# Nanobody design against a PadR family regulator

The target is a PadR family transcriptional regulator from Alphaproteobacteria.

Target sequence: MARAPNTSPQAIKLFSAMVSGANQWRHGYDLMQASGLKSGTLYPLLIRLTESDLLESQWSETEGGRPRARQVYRLTKNGISFASSLLAEECVRDLFKPVASP

Starting nanobody, numbered sequentially along the chain: QVQLVESGGGLVQAGDSLRLSCAASGLTFSRVQSGWFRQAPGREREFVASINRSGKTNYGTDSVKGRFAISRDNAKNTMYLQMNSLKPEDTAVYYCAANVLGRSGGLTDYWGQGTQVTVSS

Computed backbone of the complex, before any changes:
Amino acid sequence: MARAPNTSPQAIKLFSAMVSGANQWRHGYDLMQASGLKSGTLYPLLIRLTESDLLESQWSETEGGRPRARQVYRLTKNGISFASSLLAEECVRDLFKPVASP
Amino acid sequence: QVQLVESGGGLVQAGDSLRLSCAASGLTFSRVQSGWFRQAPGREREFVASINRSGKTNYGTDSVKGRFAISRDNAKNTMYLQMNSLKPEDTAVYYCAANVLGRSGGLTDYWGQGTQVTVSS
């Protein structure tokens, strides 16, 4: 049985790093530091989440007006909703078993 | 095989406008990030403008912001750079570029051959 897309432990780490500053564009290097993911794990995940429209990316001018540009990433509106729900479910799962309702 | 072909460059006077075009084959602009870079002689290639998959735009230095506008026509699979109030400092070879799905931390997957823009004073 395949797990639901974009719900891996690695995705949860990345979402946790991105949700508190969701309006900010972040470099991949900054996301490695914030999430603890290595580049070999992080960049394929960034691509998959972008394909799913949970992230968006753009080129951004580097600091100091230098001519180089780097990719920056942030959660889309759908990504914020998805990540917030996923993280809330992880917290609830750790604290409670499901409550049967009427 | 991806090809990006720029057009619309030329020699103009300071204060003039130009519109550059980039036609693509082998990729679809609405599915990638694309943009414009420029390189003046003896300088590093410089980021000018980008438009991402969702259509959000971003611009390089403050000196181009407000004067240049990037746009995309998905039906024609063509990207544009409208350059207004041109200055001699805008003289450069302008390159169309595309990056698939935001990969490679700022590296560009595809480049055009470039089109020369020369702005005389």

All structures and binding effects described here are computed, and would need to be confirmed by experiment.

## Trial 1: Positions 58, 101 and 102

With N58→D in CDR2 and L101→N and G102→P in CDR3, predicted affinity is much lower. In the starting design, binder N58 packs against target Q58 and hydrogen-bonds to the backbone of target W59. L101 only grazes the target, and G102 has no stable contact. The variant cannot be placed reliably. Aspartate lacks the hydrogen-bond donor of asparagine and proline restricts a loop, but their effects cannot be separated here.

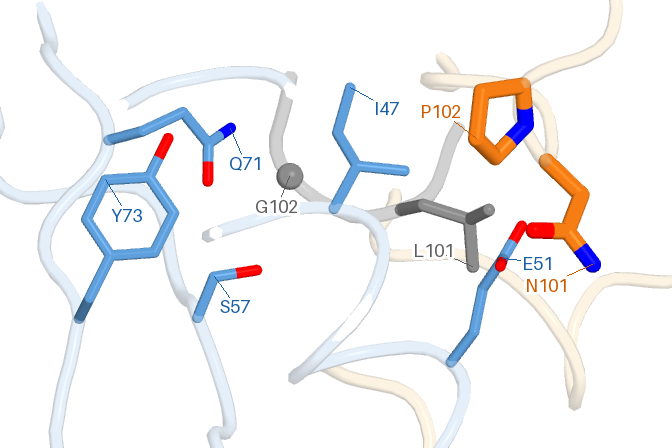
G102→P and L101→N overlaid on the parent's pose near target I47, E51 and S57, with old side chains gray, new ones orange and target residues blue. Here and below, any dashes link polar atoms that lie close in one sampled model; the text counts only contacts that most of the models share.

## Trial 2: Positions 34, 58 and 106

S34→Y in CDR1, N58→E in CDR2 and G106→V in CDR3 together come out far behind in the prediction. The variant has no dependable pose. Binder S34 and G106 lie at the edge of target W59, where larger side chains may not fit. An acid also again displaces the amide at binder position 58, so either crowding or lost hydrogen bonding could contribute.

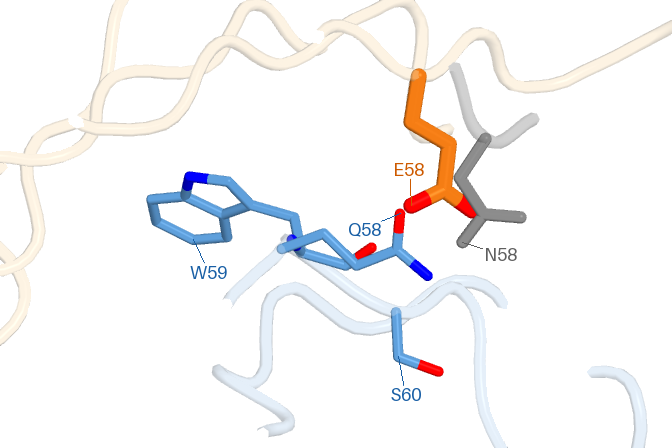
N58→E beside target Q58, W59 and S60.

## Trial 3: Positions 50, 52 and 56

The CDR2 replacements S50→T, N52→E and K56→R are predicted to be severely damaging. In the parent, binder S50 packs on target W59, N52 hydrogen-bonds to the backbone of target S57, and K56 rests on target W25 near the like charge of target R74. The variant's position is uncertain. Arginine preserves the possible repulsion, while glutamate could bring a new one with target E56.

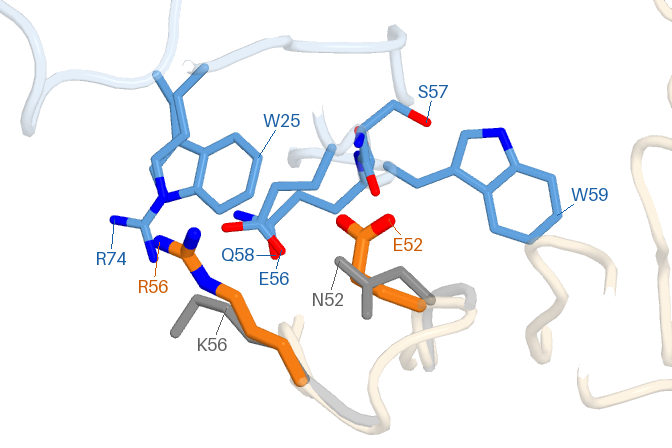
K56→R and N52→E overlaid on the parent's pose near target W25, E56, S57 and R74.

## Trial 4: Position 105

G105→L in CDR3 is expected to reduce affinity. The glycine brushes target Y43, R70 and Q71, whereas the leucine variant yields no reliable complex. Glycine takes little room and permits unusual backbone angles, and the loop may depend on either property.

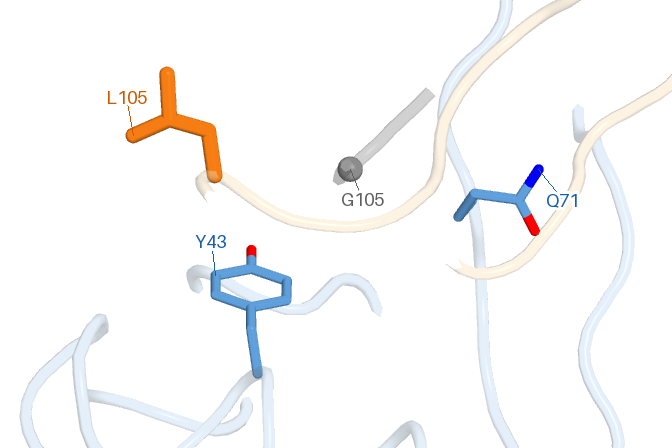
G105→L overlaid on the parent's pose near target Y43 and Q71.

## Trial 5: Position 33

Q33→L in CDR1 is predicted to be tolerated, with essentially no change in affinity. The glutamine packs on target Q58 and W59 and hydrogen-bonds to the W59 backbone and to target Q71. Leucine cannot form these bonds but packs against the same residues. Similar size and nonpolar contact apparently compensate. With no advantage, the parent keeps Q33.

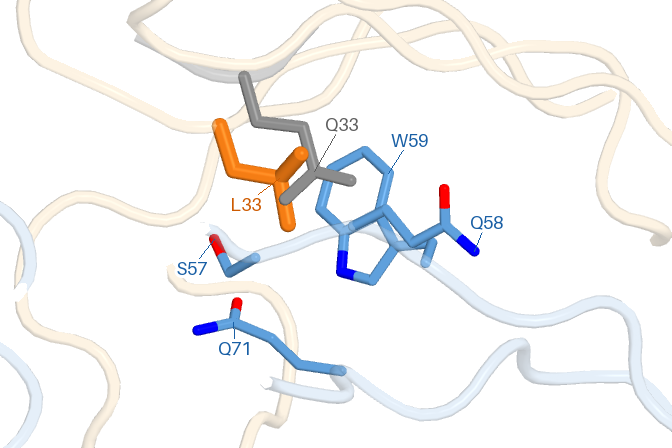
Q33→L among target Q58, W59 and Q71.

## Trial 6: Positions 53, 54 and 108

Predicted affinity is lower with R53→K and S54→L in CDR2 and T108→E in CDR3. Binder R53 makes marginal contact with target T50 and E51, as S54 does with target E56, while T108 packs on target W59. No trustworthy pose emerges for the variant. Leucine beside a carboxylate and glutamate against an aromatic ring are both plausible mismatches, though neither is tested alone.

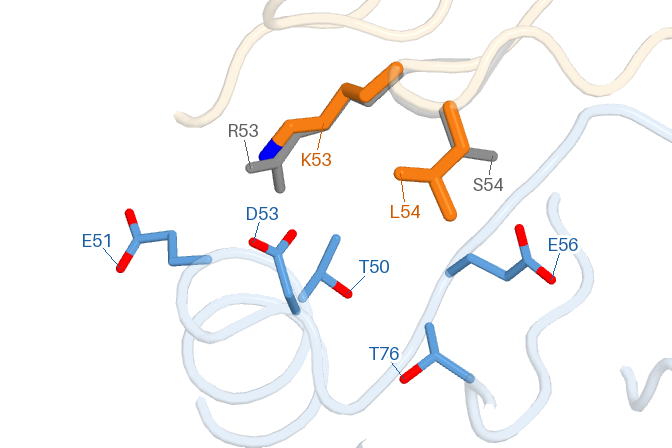
R53→K and S54→L overlaid on the parent's pose near target T50, E51, D53 and E56.

## Trial 7: Position 35

G35→R in CDR1 comes out far behind in the prediction. The glycine just reaches target W59, and with arginine the binder cannot be positioned with confidence. Neighboring binder residues pack around this tryptophan, so the absence of a side chain at position 35 probably leaves room for its ring.

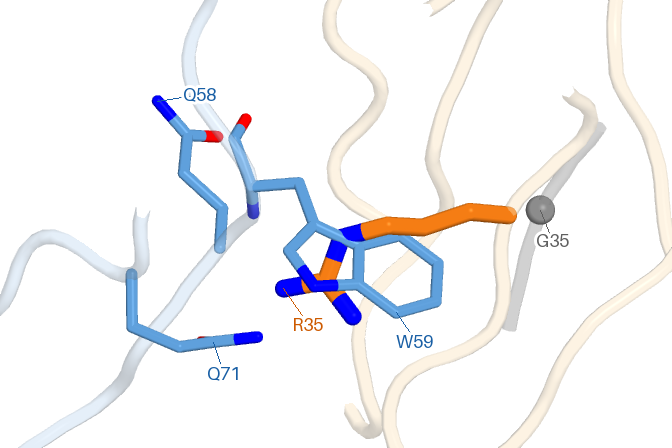
G35→R overlaid on the parent's pose near target Q58, W59 and Q71.

## Trial 8: Position 106

The CDR3 replacement G106→R is predicted to be damaging. The glycine lies lightly against target W59 and Q71, and the arginine variant has no well-defined pose. A long, charged side chain may be hard to accommodate in this parent, although such faint contacts do not establish a cause.

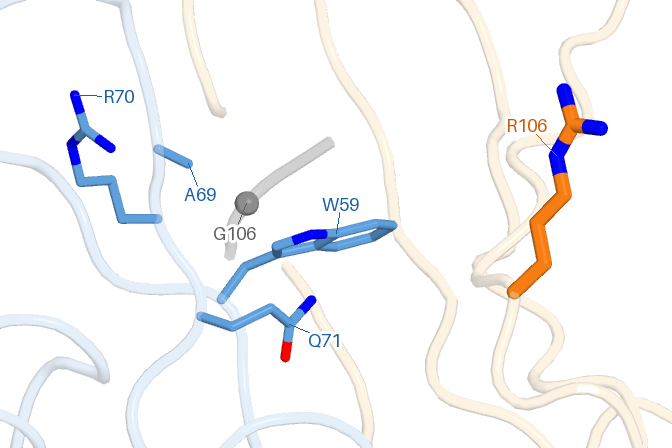
G106→R overlaid on the parent's pose near target W59, R70 and Q71.

## Trial 9: Positions 53, 56 and 106

R53→K and K56→T in CDR2, together with G106→R in CDR3, are expected to enhance affinity greatly. Where binder R53 hardly engaged the target, K53 forms a salt bridge with target D53 and hydrogen-bonds to the backbone of target T50. Binder T56 gives up the lysine's packing on target W25, removes the positive charge near target R74 and hydrogen-bonds to target E56. R106 has no persistent contact, but binder L107 now packs on target I47.

Better charge matching in CDR2 is a reasonable explanation, though no single replacement can be credited. R53→K was part of an unfavorable set in trial 6, and G106→R was unfavorable alone, so context appears to matter. This variant becomes the parent.

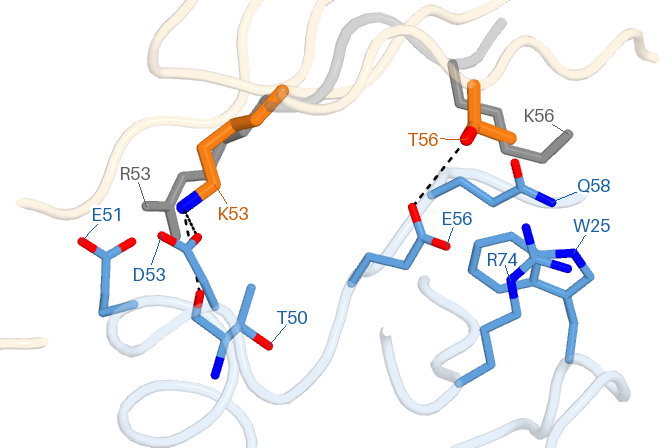
K56→T and R53→K with target W25, T50, D53, E56 and R74.

## Trial 10: Position 99

With N99→S in CDR3, predicted affinity is lower. Asparagine and serine both pack on target W59, and binder A97 gains contact with it in the variant. The contacts therefore do not explain the loss, although the shorter serine may cover the ring less well.

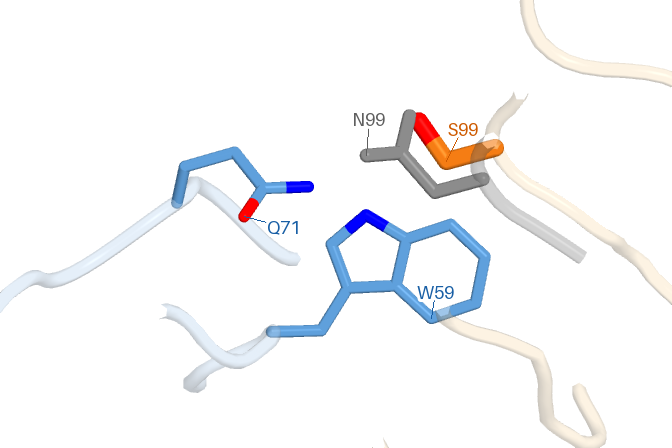
N99→S beside target W59 and Q71.

## Trial 11: Positions 35, 50 and 54

Combining G35→W in CDR1 with S50→Y and S54→Y in CDR2 is expected to reduce affinity sharply. Binder G35 and S50 border target W59, and S54 hydrogen-bonds to target E56 in the current parent. The variant gives no credible pose. Large rings probably crowd the space for the target's tryptophan, in keeping with G35→R, and tyrosine may be too long to retain the bond made by S54.

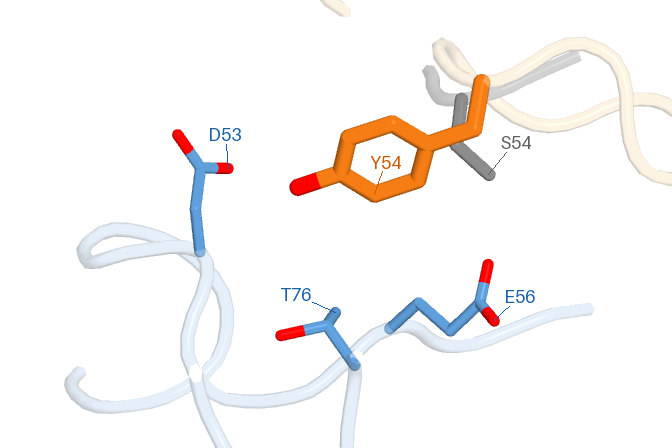
S54→Y overlaid on the parent's pose near target D53, E56 and T76.

## Trial 12: Position 33

Q33→F in CDR1 is predicted to be highly damaging. The parent's glutamine packs and hydrogen-bonds among target Q58, W59 and Q71, but the phenylalanine variant cannot be placed securely. Leucine also lacks side-chain hydrogen bonds and was tolerated in the starting design, so the bulk and rigidity of the ring are the likelier problem.

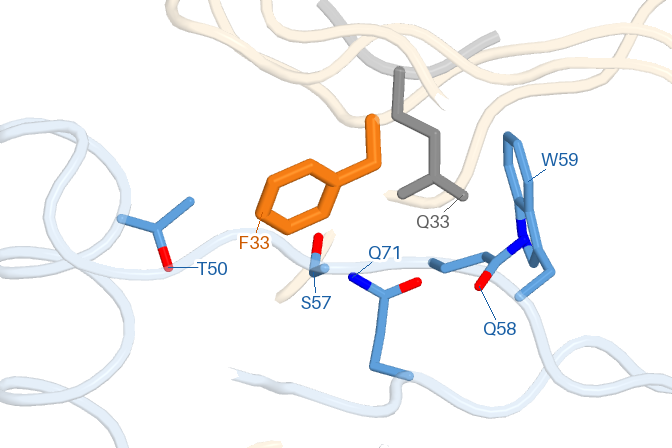
Q33→F among target Q58, W59 and Q71.

## Trial 13: Position 107

L107→S in CDR3 comes out ahead in the prediction. Serine packs on target I47, as leucine did, and the gains appear elsewhere in the loop. Binder L101 now packs on target T50, and binder R103 lies against target E51 and forms a salt bridge with it. The smaller residue may let CDR3 settle more closely on this helix. S107 is carried into the new parent.

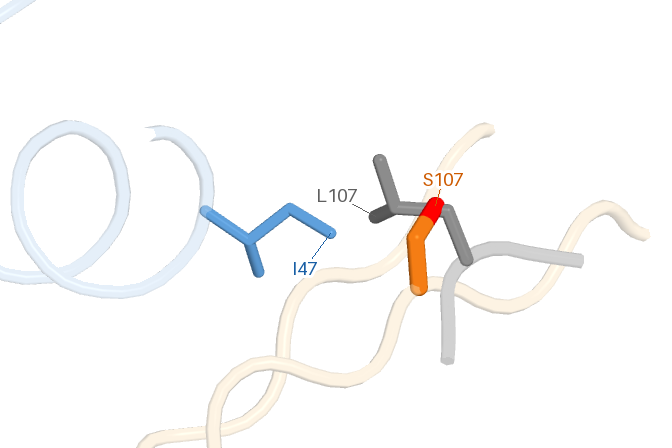
L107→S next to target I47.

## Trial 14: Position 99

In this parent, N99→S in CDR3 gives much lower predicted affinity. Serine still packs on target W59, but the surrounding interface shifts. Binder T56, L101 and R103 gain contacts with target E56, Y73 and I47, respectively. In the binder framework, E44 loses target P67, and F47 loses target S60 and A69. Together with trial 10, this suggests that asparagine helps seat the binder around W59.

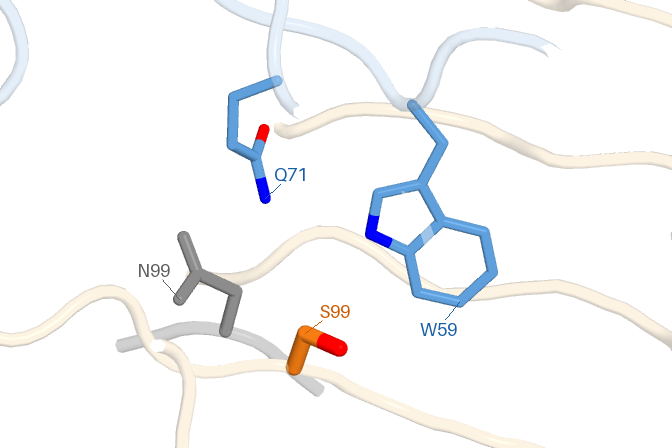
N99→S near target W59 and Q71.

## Trial 15: Position 105

G105→L in CDR3 comes out behind the current parent in the prediction. The glycine skims target P44, I47 and R48, and leucine makes firmer contact with P44 and R48. However, binder R103 loses its packing and salt bridge with target E51, and S107 leaves target I47. As in trial 4, leucine seems to disturb the loop, here at a cost greater than its added packing repays.

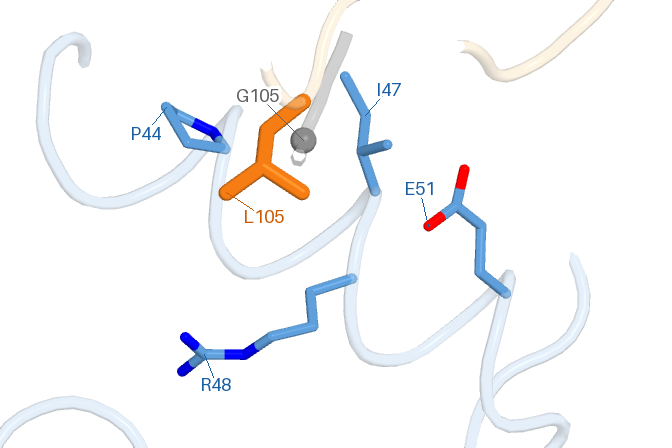
G105→L with target P44, I47, R48 and E51.

## Trial 16: Position 34

Predicted affinity is about the same after S34→A in CDR1. Both small residues make only glancing contact with target W59, suggesting that the serine hydroxyl contributes little. A hydrogen bond from binder T56 to target E56 appears without a clear benefit, and the parent retains S34.

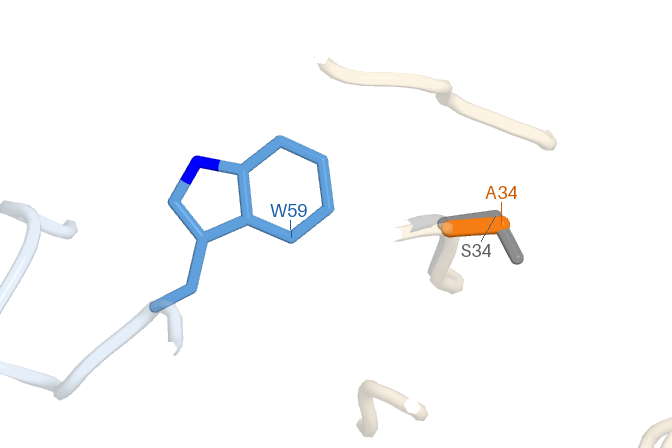
S34→A beside target W59.

## Trial 17: Position 109

D109→T in CDR3 is predicted to be tolerated, coming out level with the parent. Either side chain lies at the fringe of target W59, so the negative charge seems dispensable. Binder S107 loses its packing on target I47 at no evident cost. The replacement is not carried forward.

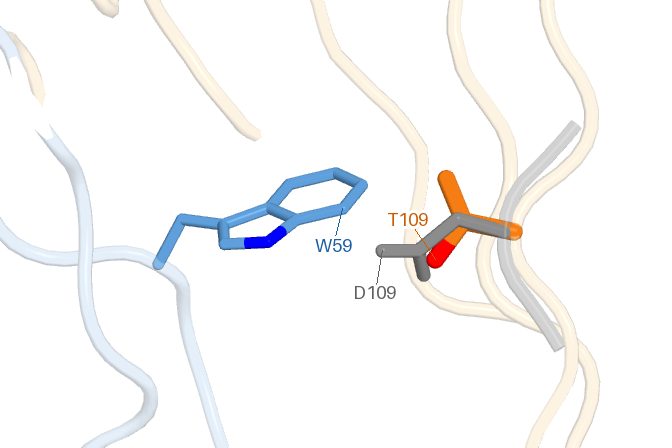
D109→T beside target W59.

## Trial 18: Positions 33, 101 and 107

Q33→L in CDR1, with L101→P and S107→L in CDR3, is expected to reduce affinity substantially. Binder L33 again trades hydrogen bonds for packing, and L107 keeps contact with target I47. Binder L101 spanned target I47, T50 and E51, whereas proline reaches only E51, and binder R103 loses its packing and salt bridge there. New hydrogen bonds from binder S50 and T56 to target Q58, and A97 packing on target W59, do not compensate. Since Q33→L was neutral earlier and S107→L reverses a predicted gain, the CDR3 changes are the likelier cause.

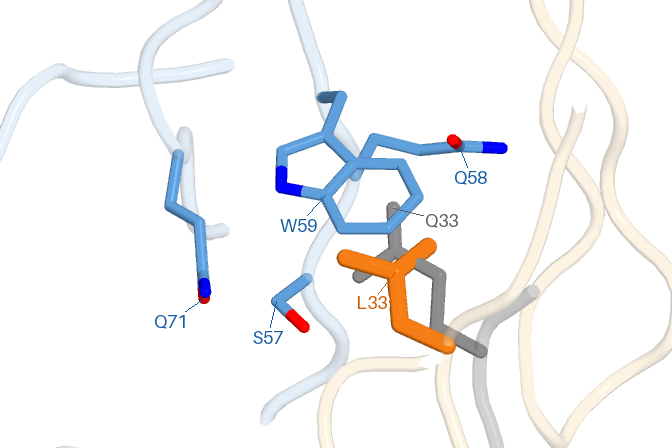
Q33→L with target S57, Q58, W59 and Q71.

## Trial 19: Positions 58, 97 and 99

N58→H in CDR2, with A97→W and N99→M in CDR3, comes out far behind in the prediction. All these positions adjoin target W59: binder N58 bonds to its backbone, N99 packs on it and A97 sits at its edge. The variant's pose is unresolved. Enlarging them together may overfill the site, but the individual effects are unknown.

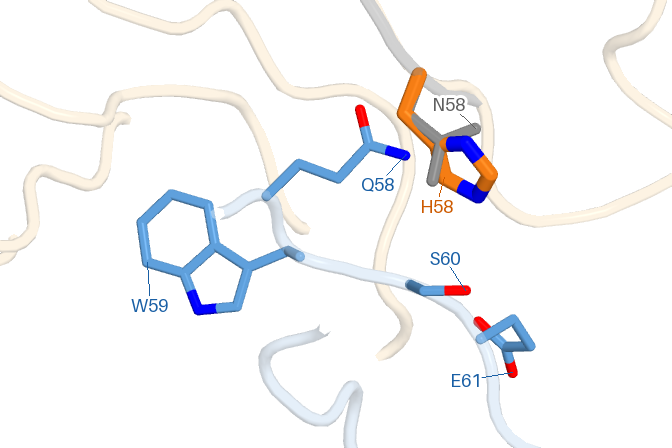
N58→H overlaid on the parent's pose near target Q58, W59 and S60.

## The resulting design

The best design is the variant from trial 13, carrying R53→K, K56→T, G106→R and L107→S. Its interface is modelled with confidence, and its predicted affinity is much higher than that of the starting nanobody.

Final sequence: QVQLVESGGGLVQAGDSLRLSCAASGLTFSRVQSGWFRQAPGREREFVASINKSGTTNYGTDSVKGRFAISRDNAKNTMYLQMNSLKPEDTAVYYCAANVLGRSGRSTDYWGQGTQVTVSS

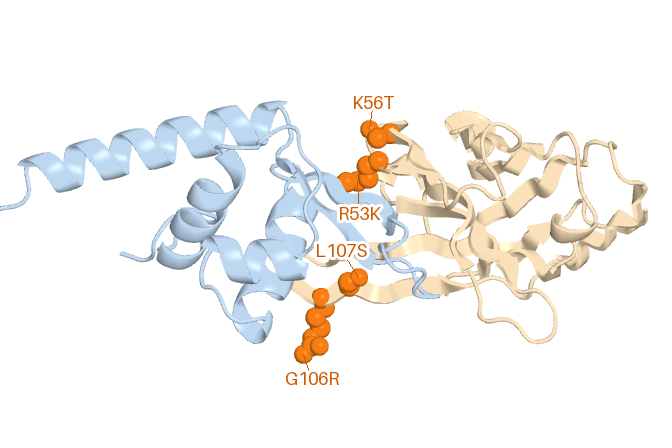
The whole final complex, with the target pale blue, the binder pale orange and side chains that differ from the start as orange spheres.

## What the predictions favor

Target W59 is the center of the interface, contacted by binder Q33, S50 and N99 and the framework aromatics F37 and F47. The predictions favor leaving it room, with glycine at binder position 35, a small residue at 34, glutamine or leucine at 33, and asparagine over serine at 99. Every variant that adds an aromatic ring around it fares poorly, though most contain several replacements.

Along the target strand, the favored design uses compact polar side chains. Binder N52 and N58 hydrogen-bond to the backbone of target S57 and W59, respectively, and N52 and S54 bond to target E56. Charges follow the target surface: binder K53 pairs with target D53, binder R103 pairs with target E51, and neutral threonine at binder position 56 avoids a like charge near target R74.

On the helix bearing target I47, T50 and E51, the predictions favor leucine at binder position 101, supported by glycine at 105 and serine at 107. Proline in this loop and acids at binder positions 52 and 58 appear only in unfavorable combinations and warrant caution. Above all, the predictions argue against extra bulk that crowds target W59 or pulls CDR3 away from target E51.